# Editing a minibinder against the flagellar chaperone FliS

The surface this binder covers on FliS, a flagellar secretion chaperone from Gammaproteobacteria, is mostly helical. It includes a stretch of loop and mixes hydrophobic side chains with polar and charged ones. The binder has 70 residues and three helices.

Target sequence: MGLTGANAYTKMSAATGVENADPHRLIQMLIDGAIEKINRAKFFMNNKKLAEKGQHISWAISIIGGLRGSLNMEQGGDLAHNLDALYDYCCTALVAANLENSEEKLNDVLGVMQQVKEGWDGIREQALQEMQS

Starting binder: MSKLTKKQKKLIKRIEKEADKVIKKAKKIGGEKGEKIVKAKSKRRIQFLEYYLSGGISLEAIANAVDALN

Here is the predicted structure of the unmutated complex.
Amino acid sequence: MGLTGANAYTKMSAATGVENADPHRLIQMLIDGAIEKINRAKFFMNNKKLAEKGQHISWAISIIGGLRGSLNMEQGGDLAHNLDALYDYCCTALVAANLENSEEKLNDVLGVMQQVKEGWDGIREQALQEMQS
Amino acid sequence: MSKLTKKQKKLIKRIEKEADKVIKKAKKIGGEKGEKIVKAKSKRRIQFLEYYLSGGISLEAIANAVDALN
């Protein structure tokens, strides 16, 4: 039995410790977190802090893995499948960026994640309205 | 087939209607290029909304992902 309705909000907030932890907000946090870790990895790569770079790339991969896990492939239709393929590409590119010390590949992943962020953020108001009604 | 409620389907149709207005304005301002850009953005936003409303998010997985990644 999964989380449903208003009880999902209460359990989500309790489980995460995040105020106003609606599902839309939590996905925003994951997307923003991945972008942050990739930006930090890029900073460490440019400053030749390779251990820290690797740590932040691994962190980003873990966060994107969480985004992949959040996809309900049975209910999410074409978008769930497209996002899964996109996240798979991002993870593959991040592994390659780490091995090659490639800022270009980090920038490629950042570009993809920014597009996902724009789309997700753009439905915030409608997502809030659906939850309140 | 009934992933969306009647109320949710009405919401999607309203958003599509508003998107059509924005697309028309973009074409007047930026021609075919402006229309293409705004149409793509509008389509993507509607796709994300349908995904969200249809239960495309696994709530259990989100809770686990946030907790594990601090």

Every structure and effect on binding described here is computed, not measured. Each step edits the reference, which is the best design so far and at first the starting binder.

## 1. Q8F

Q: Binder Q8, in helix 1, hydrogen-bonds to target E130. Were the binder to carry Q8F, how would it fare?

A: Likely worse than the reference. The variant has no reliably modelled pose, but phenylalanine cannot make that hydrogen bond and is probably a poor neighbour for a carboxylate.

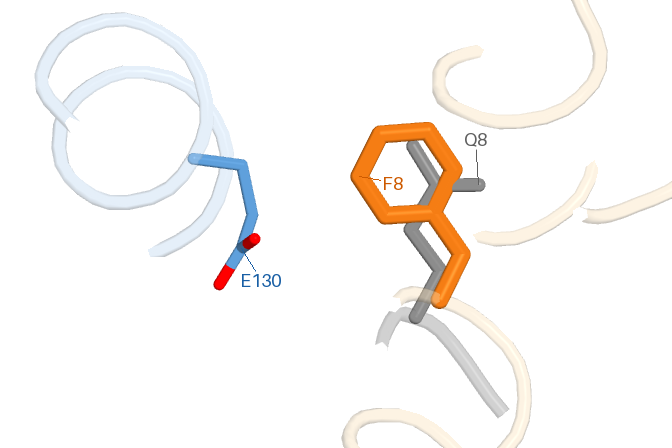
Q8F beside target E130, with the old side chain in gray, the new one in orange and the target in blue. These views use one predicted model apiece and draw its polar contacts as dashes; the text goes by what most predictions agree on, which may be fewer bonds.

## 2. L69S

Q: Binder L69, in helix 3, rests against target L30 and I63. What is the call on L69S: keep, cut or indifferent?

A: Cut; predicted binding worsens sharply. The binder's placement becomes uncertain. A small, polar serine presumably fails to cover the hydrophobic patch that leucine fills.

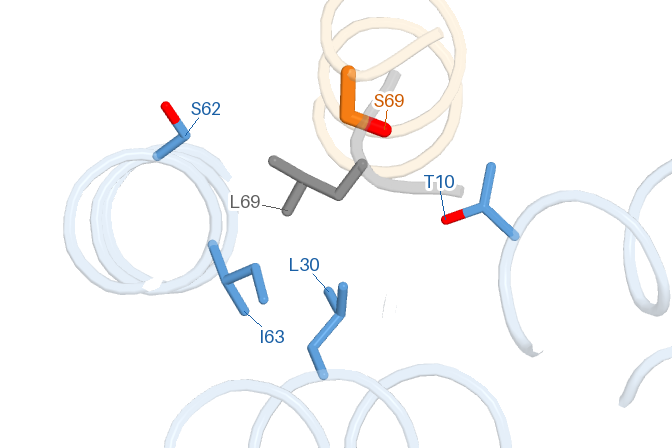
L69S with target T10, L30, S62 and I63.

## 3. A63I

Q: Binder A63, in helix 3, only grazes target M12, A15 and T16. How does A63I rate?

A: Harmful, by the prediction. No dependable pose shows why, though a bulky, β-branched side chain may crowd this spot or suit the helix less well than alanine.

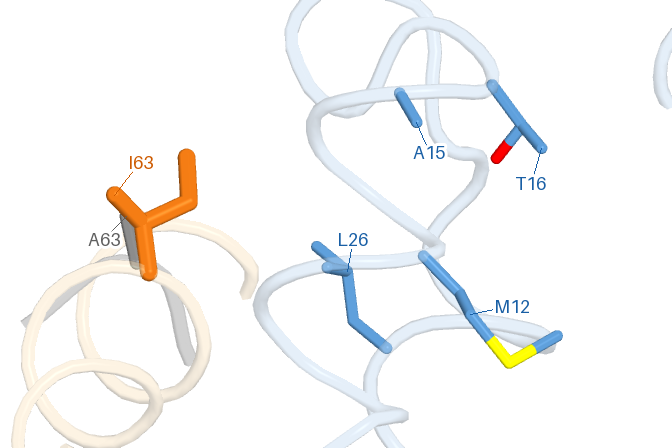
A63I with target M12, A15, T16 and L26.

## 4. L59Y

Q: Binder L59 begins helix 3 and contacts target L3, M12 and P23. Is L59Y worth making?

A: Probably not; binding is predicted to fall. The new contacts are unclear, but tyrosine's longer ring and polar tip may fit poorly among these nonpolar neighbours.

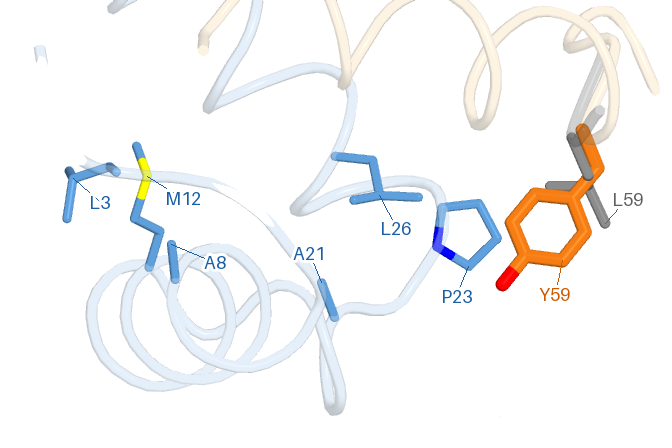
L59Y with target residues including L3, M12 and P23.

## 5. I15T

Q: Binder I15, in helix 1, lies against target Q126. Does I15T help or hurt?

A: It is predicted to help, and it joins the reference. Threonine keeps the contact and, being smaller and polar, may suit glutamine better. Elsewhere, binder L11 now meets target Q126, and binder R45 hydrogen-bonds to the backbone of target G122, while binder R44 loses its salt bridge to target E118. The benefit may therefore be partly indirect.

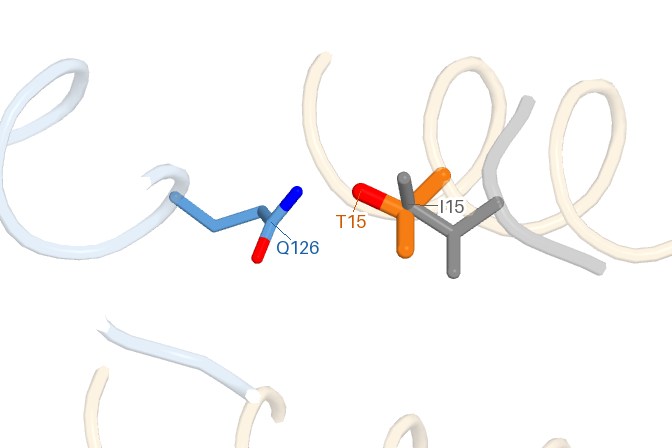
I15T beside target Q126.

## 6. L11Y/I62E

Q: Binder L11, in helix 1, touches target Q126, and binder I62, in helix 3, sits on target L26 and I27. How would a binder carrying L11Y/I62E fare?

A: Likely far worse than the reference, with no trustworthy pose. Pressing a charged glutamate against hydrophobic side chains is a plausible cause, but neither edit is tested alone.

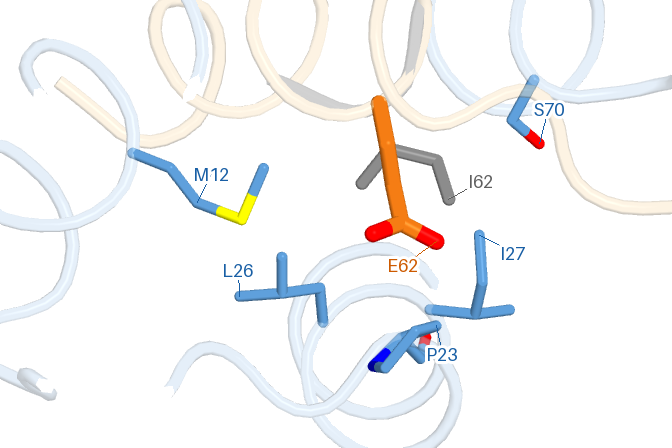
I62E with target M12, P23, L26, I27 and S70.

## 7. I62L

Q: I62L also replaces the isoleucine lying on target L26 and I27. Keep, cut or indifferent?

A: Keep; modelled binding improves, and the edit is carried forward. Leucine retains both contacts and also reaches target M12, P23 and S70. It is similarly hydrophobic but branches farther from the backbone, which probably fits this patch better. Binder I57 also gains target I27, although a few contacts elsewhere lapse.

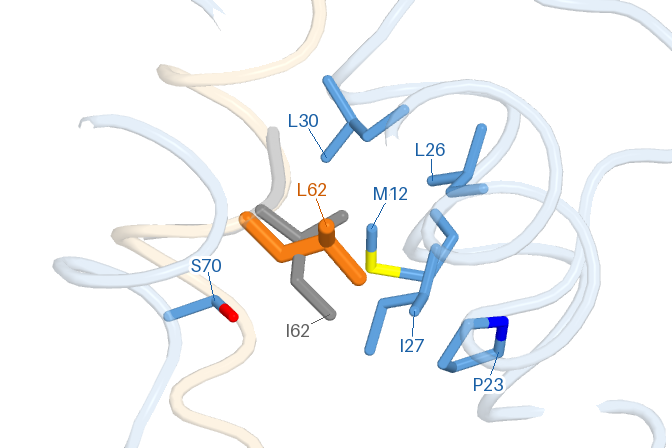
I62L with target M12, P23, L26, I27, L30 and S70.

## 8. K7L/F48D

Q: Binder K7, in helix 1, hydrogen-bonds to target S133. Binder F48, in helix 2, nestles among target L79, L83, G119, W120 and I123. How does K7L/F48D rate?

A: Very harmful, according to the prediction, and the binder cannot be placed with confidence. Aspartate would put a charge in a hydrophobic pocket, and leucine cannot make lysine's side-chain hydrogen bond. The first seems costlier, but their effects are not separated.

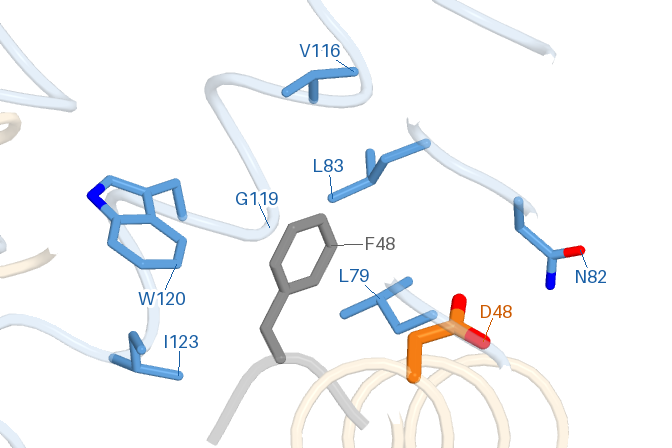
F48D laid onto the earlier design's pose, with target residues including L79, L83, W120 and I123.

## 9. L69F

Q: Binder L69 now contacts target M29, L30 and I63. Is L69F worth it?

A: Probably not; binding is predicted to fall steeply. Phenylalanine still touches target L30 and I63, and losing M29 hardly explains so large a drop. Since serine also fares badly, the site seems to need leucine's shape as well as its hydrophobicity.

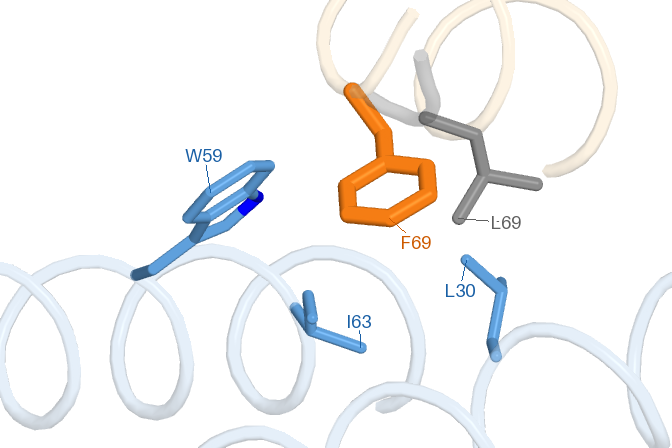
L69F with target L30, W59 and I63, the old binder laid onto the new pose.

## 10. R45T/A63L

Q: Binder R45, in helix 2, hydrogen-bonds to the backbone of target G122, and binder A63 now rests on target M12. Does R45T/A63L help or hurt?

A: It hurts in the prediction. Threonine only brushes target G122 and I123, and leucine scarcely reaches target L26. Both positions give up their earlier interactions, so either could be responsible.

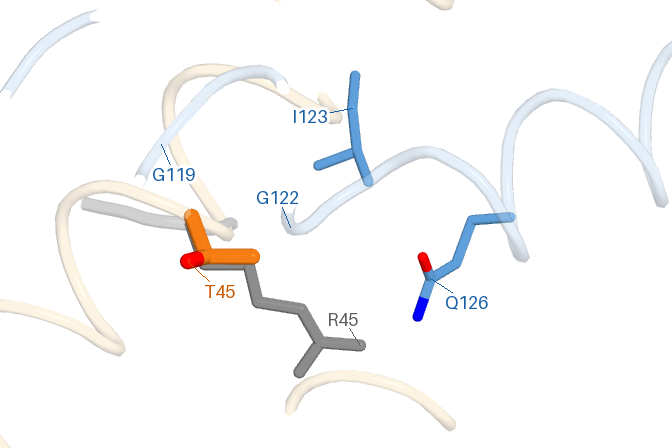
R45T with target G119, G122, I123 and Q126.

## 11. Y51F/Y52F

Q: In helix 2, binder Y51 contacts target L71, G76, L79, A80 and W120, while binder Y52 contacts target H24, W120, I123 and A127. How would the binder fare with Y51F/Y52F?

A: Likely better than the reference, which it replaces. Both rings keep their partners; binder F51 adds target L83, and binder F52 adds target E130 and M131. Shedding the hydroxyls may let the rings settle into largely nonpolar surroundings, though the credit belongs to the pair.

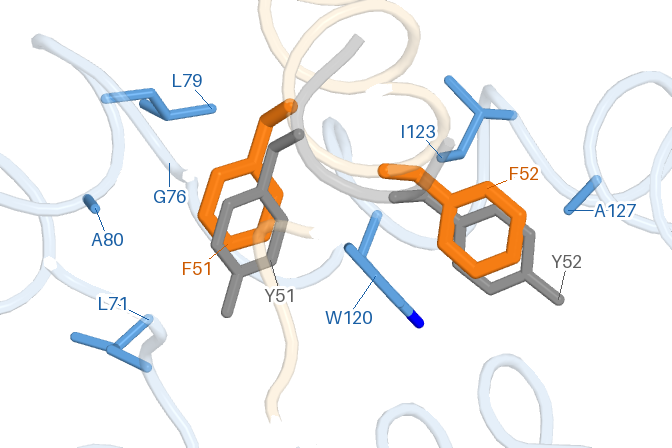
Y51F/Y52F with target L71, G76, L79, A80, W120, I123 and A127.

## 12. F48W

Q: F48W enlarges the ring held among target L79, L83, G119, W120 and I123. Keep, cut or indifferent?

A: Indifferent; computed binding is about flat, so phenylalanine stays. Tryptophan trades target I123 for V116 and keeps the rest, suggesting that the pocket accepts either aromatic.

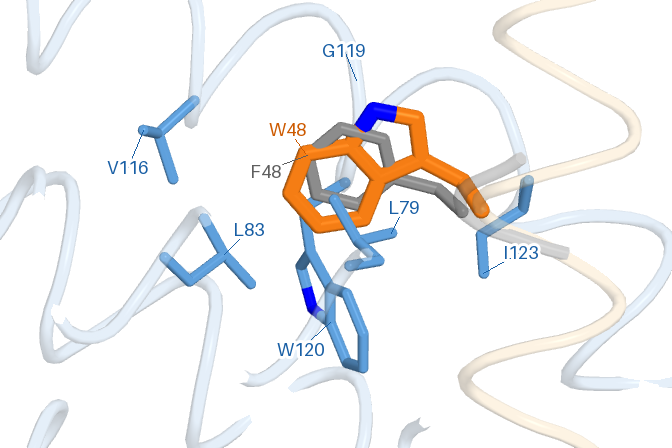
F48W with target L79, L83, V116, G119, W120 and I123.

## 13. G56M

Q: Binder G56, in the loop between helices 2 and 3, shares a backbone hydrogen bond with target N72. How does G56M rate?

A: Harmful, most likely. The bond survives in the model and methionine reaches target G76 and L79, but binder R45 loses its hydrogen bonds to target G122 and Q126. A side chain here may strain the loop and shift helix 2.

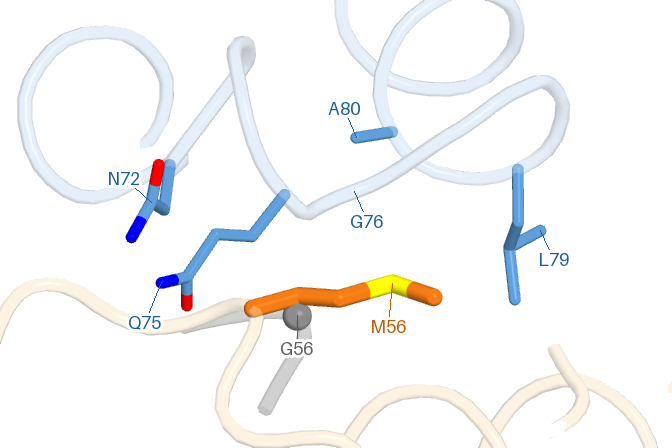
G56M with target N72, Q75, G76, L79 and A80.

## 14. I57A

Q: Binder I57, in the same loop, leans on target I27 and W120. Is I57A worthwhile?

A: Probably not; weaker binding is expected. Alanine only skims target I27 and S70 and no longer reaches W120. It is probably too short to bridge the hydrophobic patches under binder helices 2 and 3.

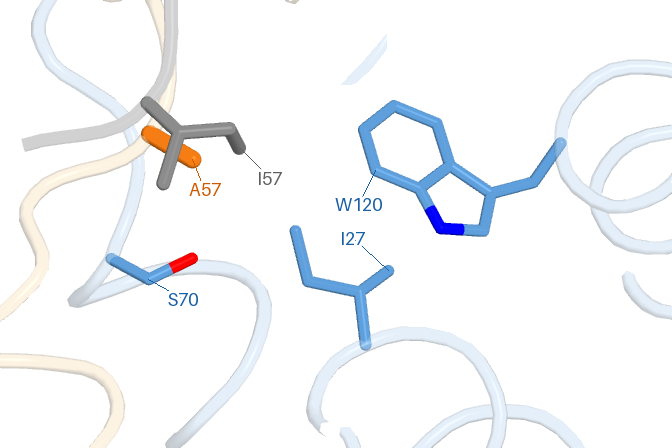
I57A with target I27, S70 and W120.

## 15. K13R

Q: Binder K13, in helix 1, has no consistent contact with the target. Does K13R help or hurt?

A: Neither, as predicted, so lysine stays. Arginine finds no lasting partner either, and keeping the same charge away from the interface presumably changes little.

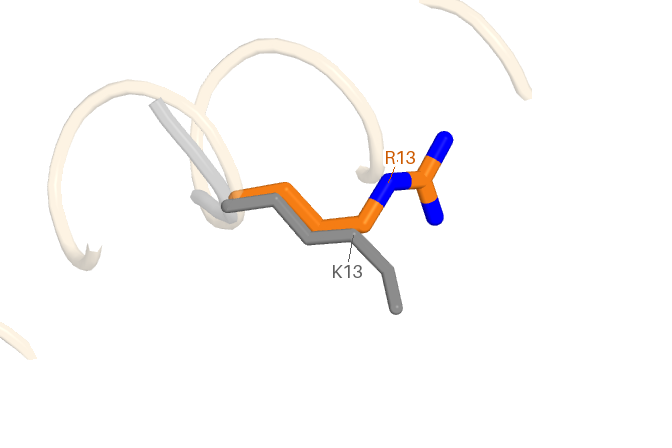
K13R, with no target residue near enough to be drawn.

## 16. A61G

Q: Binder A61, in helix 3, lightly touches target G69 and S70. Were the binder to carry A61G, how would it compare?

A: Likely on par with the reference, which is unchanged. Glycine makes the same glancing contacts, suggesting that alanine's methyl group contributes little to the interface.

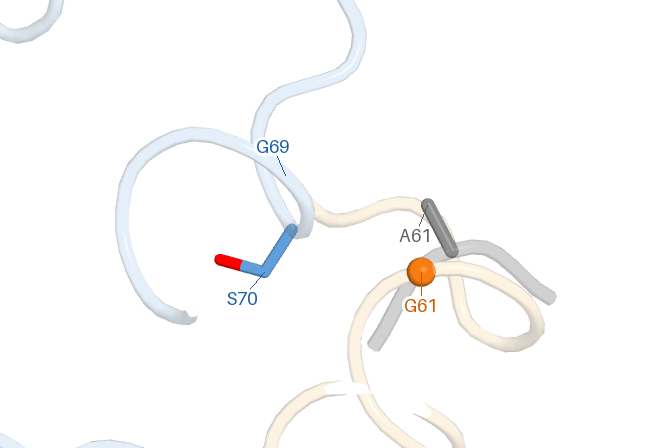
A61G with target G69 and S70.

## 17. G56D

Q: G56D puts a charge on the loop residue whose backbone pairs with target N72. Keep, cut or indifferent?

A: Cut; predicted binding worsens. Aspartate keeps the backbone bond and touches target G76, but binder R45 again loses its hydrogen bonds. Such similar results from aspartate and methionine suggest that the loop depends on glycine's small size or backbone freedom.

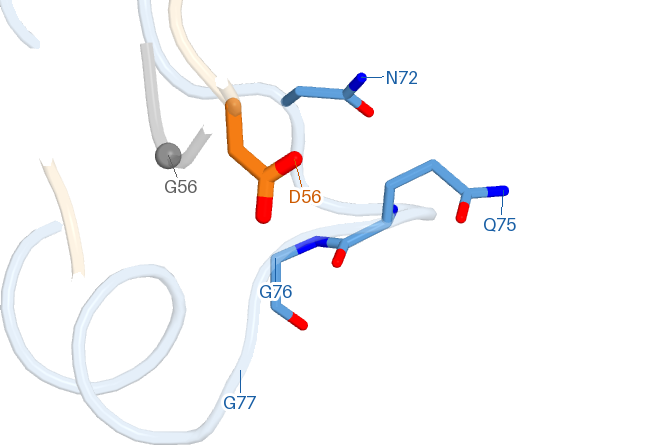
G56D with target N72, Q75, G76 and G77.

## 18. F52I/S58D

Q: Binder F52 contacts target H24, W120, I123, A127, E130 and M131, and binder S58, in the loop, pairs backbone to backbone with target S70. How does F52I/S58D rate?

A: Harmful, by the prediction. Isoleucine retains only target H24 and W120, while aspartate keeps the backbone bond and presses against target S70. Losing the ring's reach is the likelier cause, though neither edit is isolated.

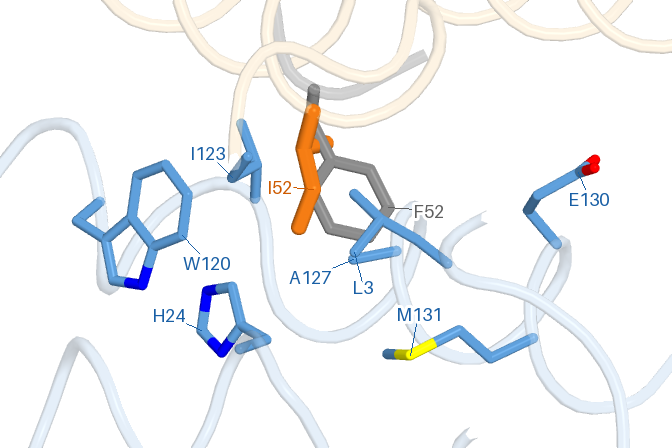
F52I with target residues including H24, W120, I123 and A127.

## The final design

The best design of the series carries I15T/Y51F/Y52F/I62L. It is predicted to bind far better than the start, and its interface is modelled with confidence.

Final binder: MSKLTKKQKKLIKRTEKEADKVIKKAKKIGGEKGEKIVKAKSKRRIQFLEFFLSGGISLEALANAVDALN

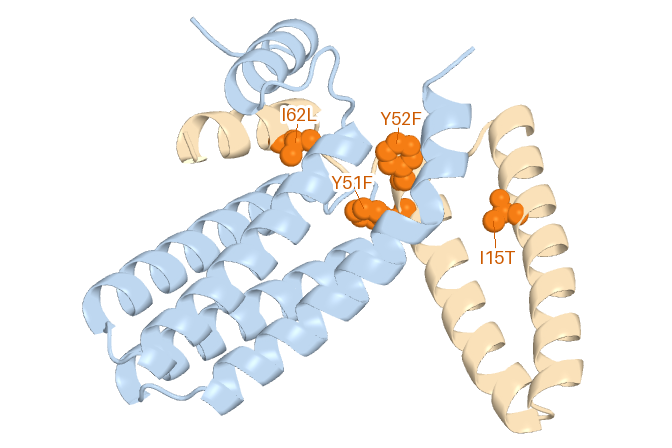
The whole final complex, with the target in pale blue, the binder in pale orange and the side chains that differ from the start as orange spheres.

## What FliS wants from a binder

The predictions favor aromatic rings at binder positions 48, 51 and 52, gathered around target W120. Phenylalanine and tryptophan serve about equally at 48, and a phenylalanine pair outranks a tyrosine pair at 51 and 52. Along binder helix 3, they favor leucine at 59, 62 and 69, facing target P23, L26, I27 and I63, and a small alanine at binder position 63.

The binder's connecting loop does best with glycine at 56 and a sizeable hydrophobic residue at 57, while its backbone bonds to target S70 and N72. Near target Q126 and E130, the predictions favor polar binder residues: glutamine at 8, threonine at 15 and possibly arginine at 45. Binder positions 13 and 61 tolerate the modest edits tried.

They disfavor aromatics in place of binder Q8, L59 or L69, shrinking I57 or L69, and adding a side chain at G56. Charges at binder positions 48 and 62 also look best avoided, although that evidence comes only from paired edits.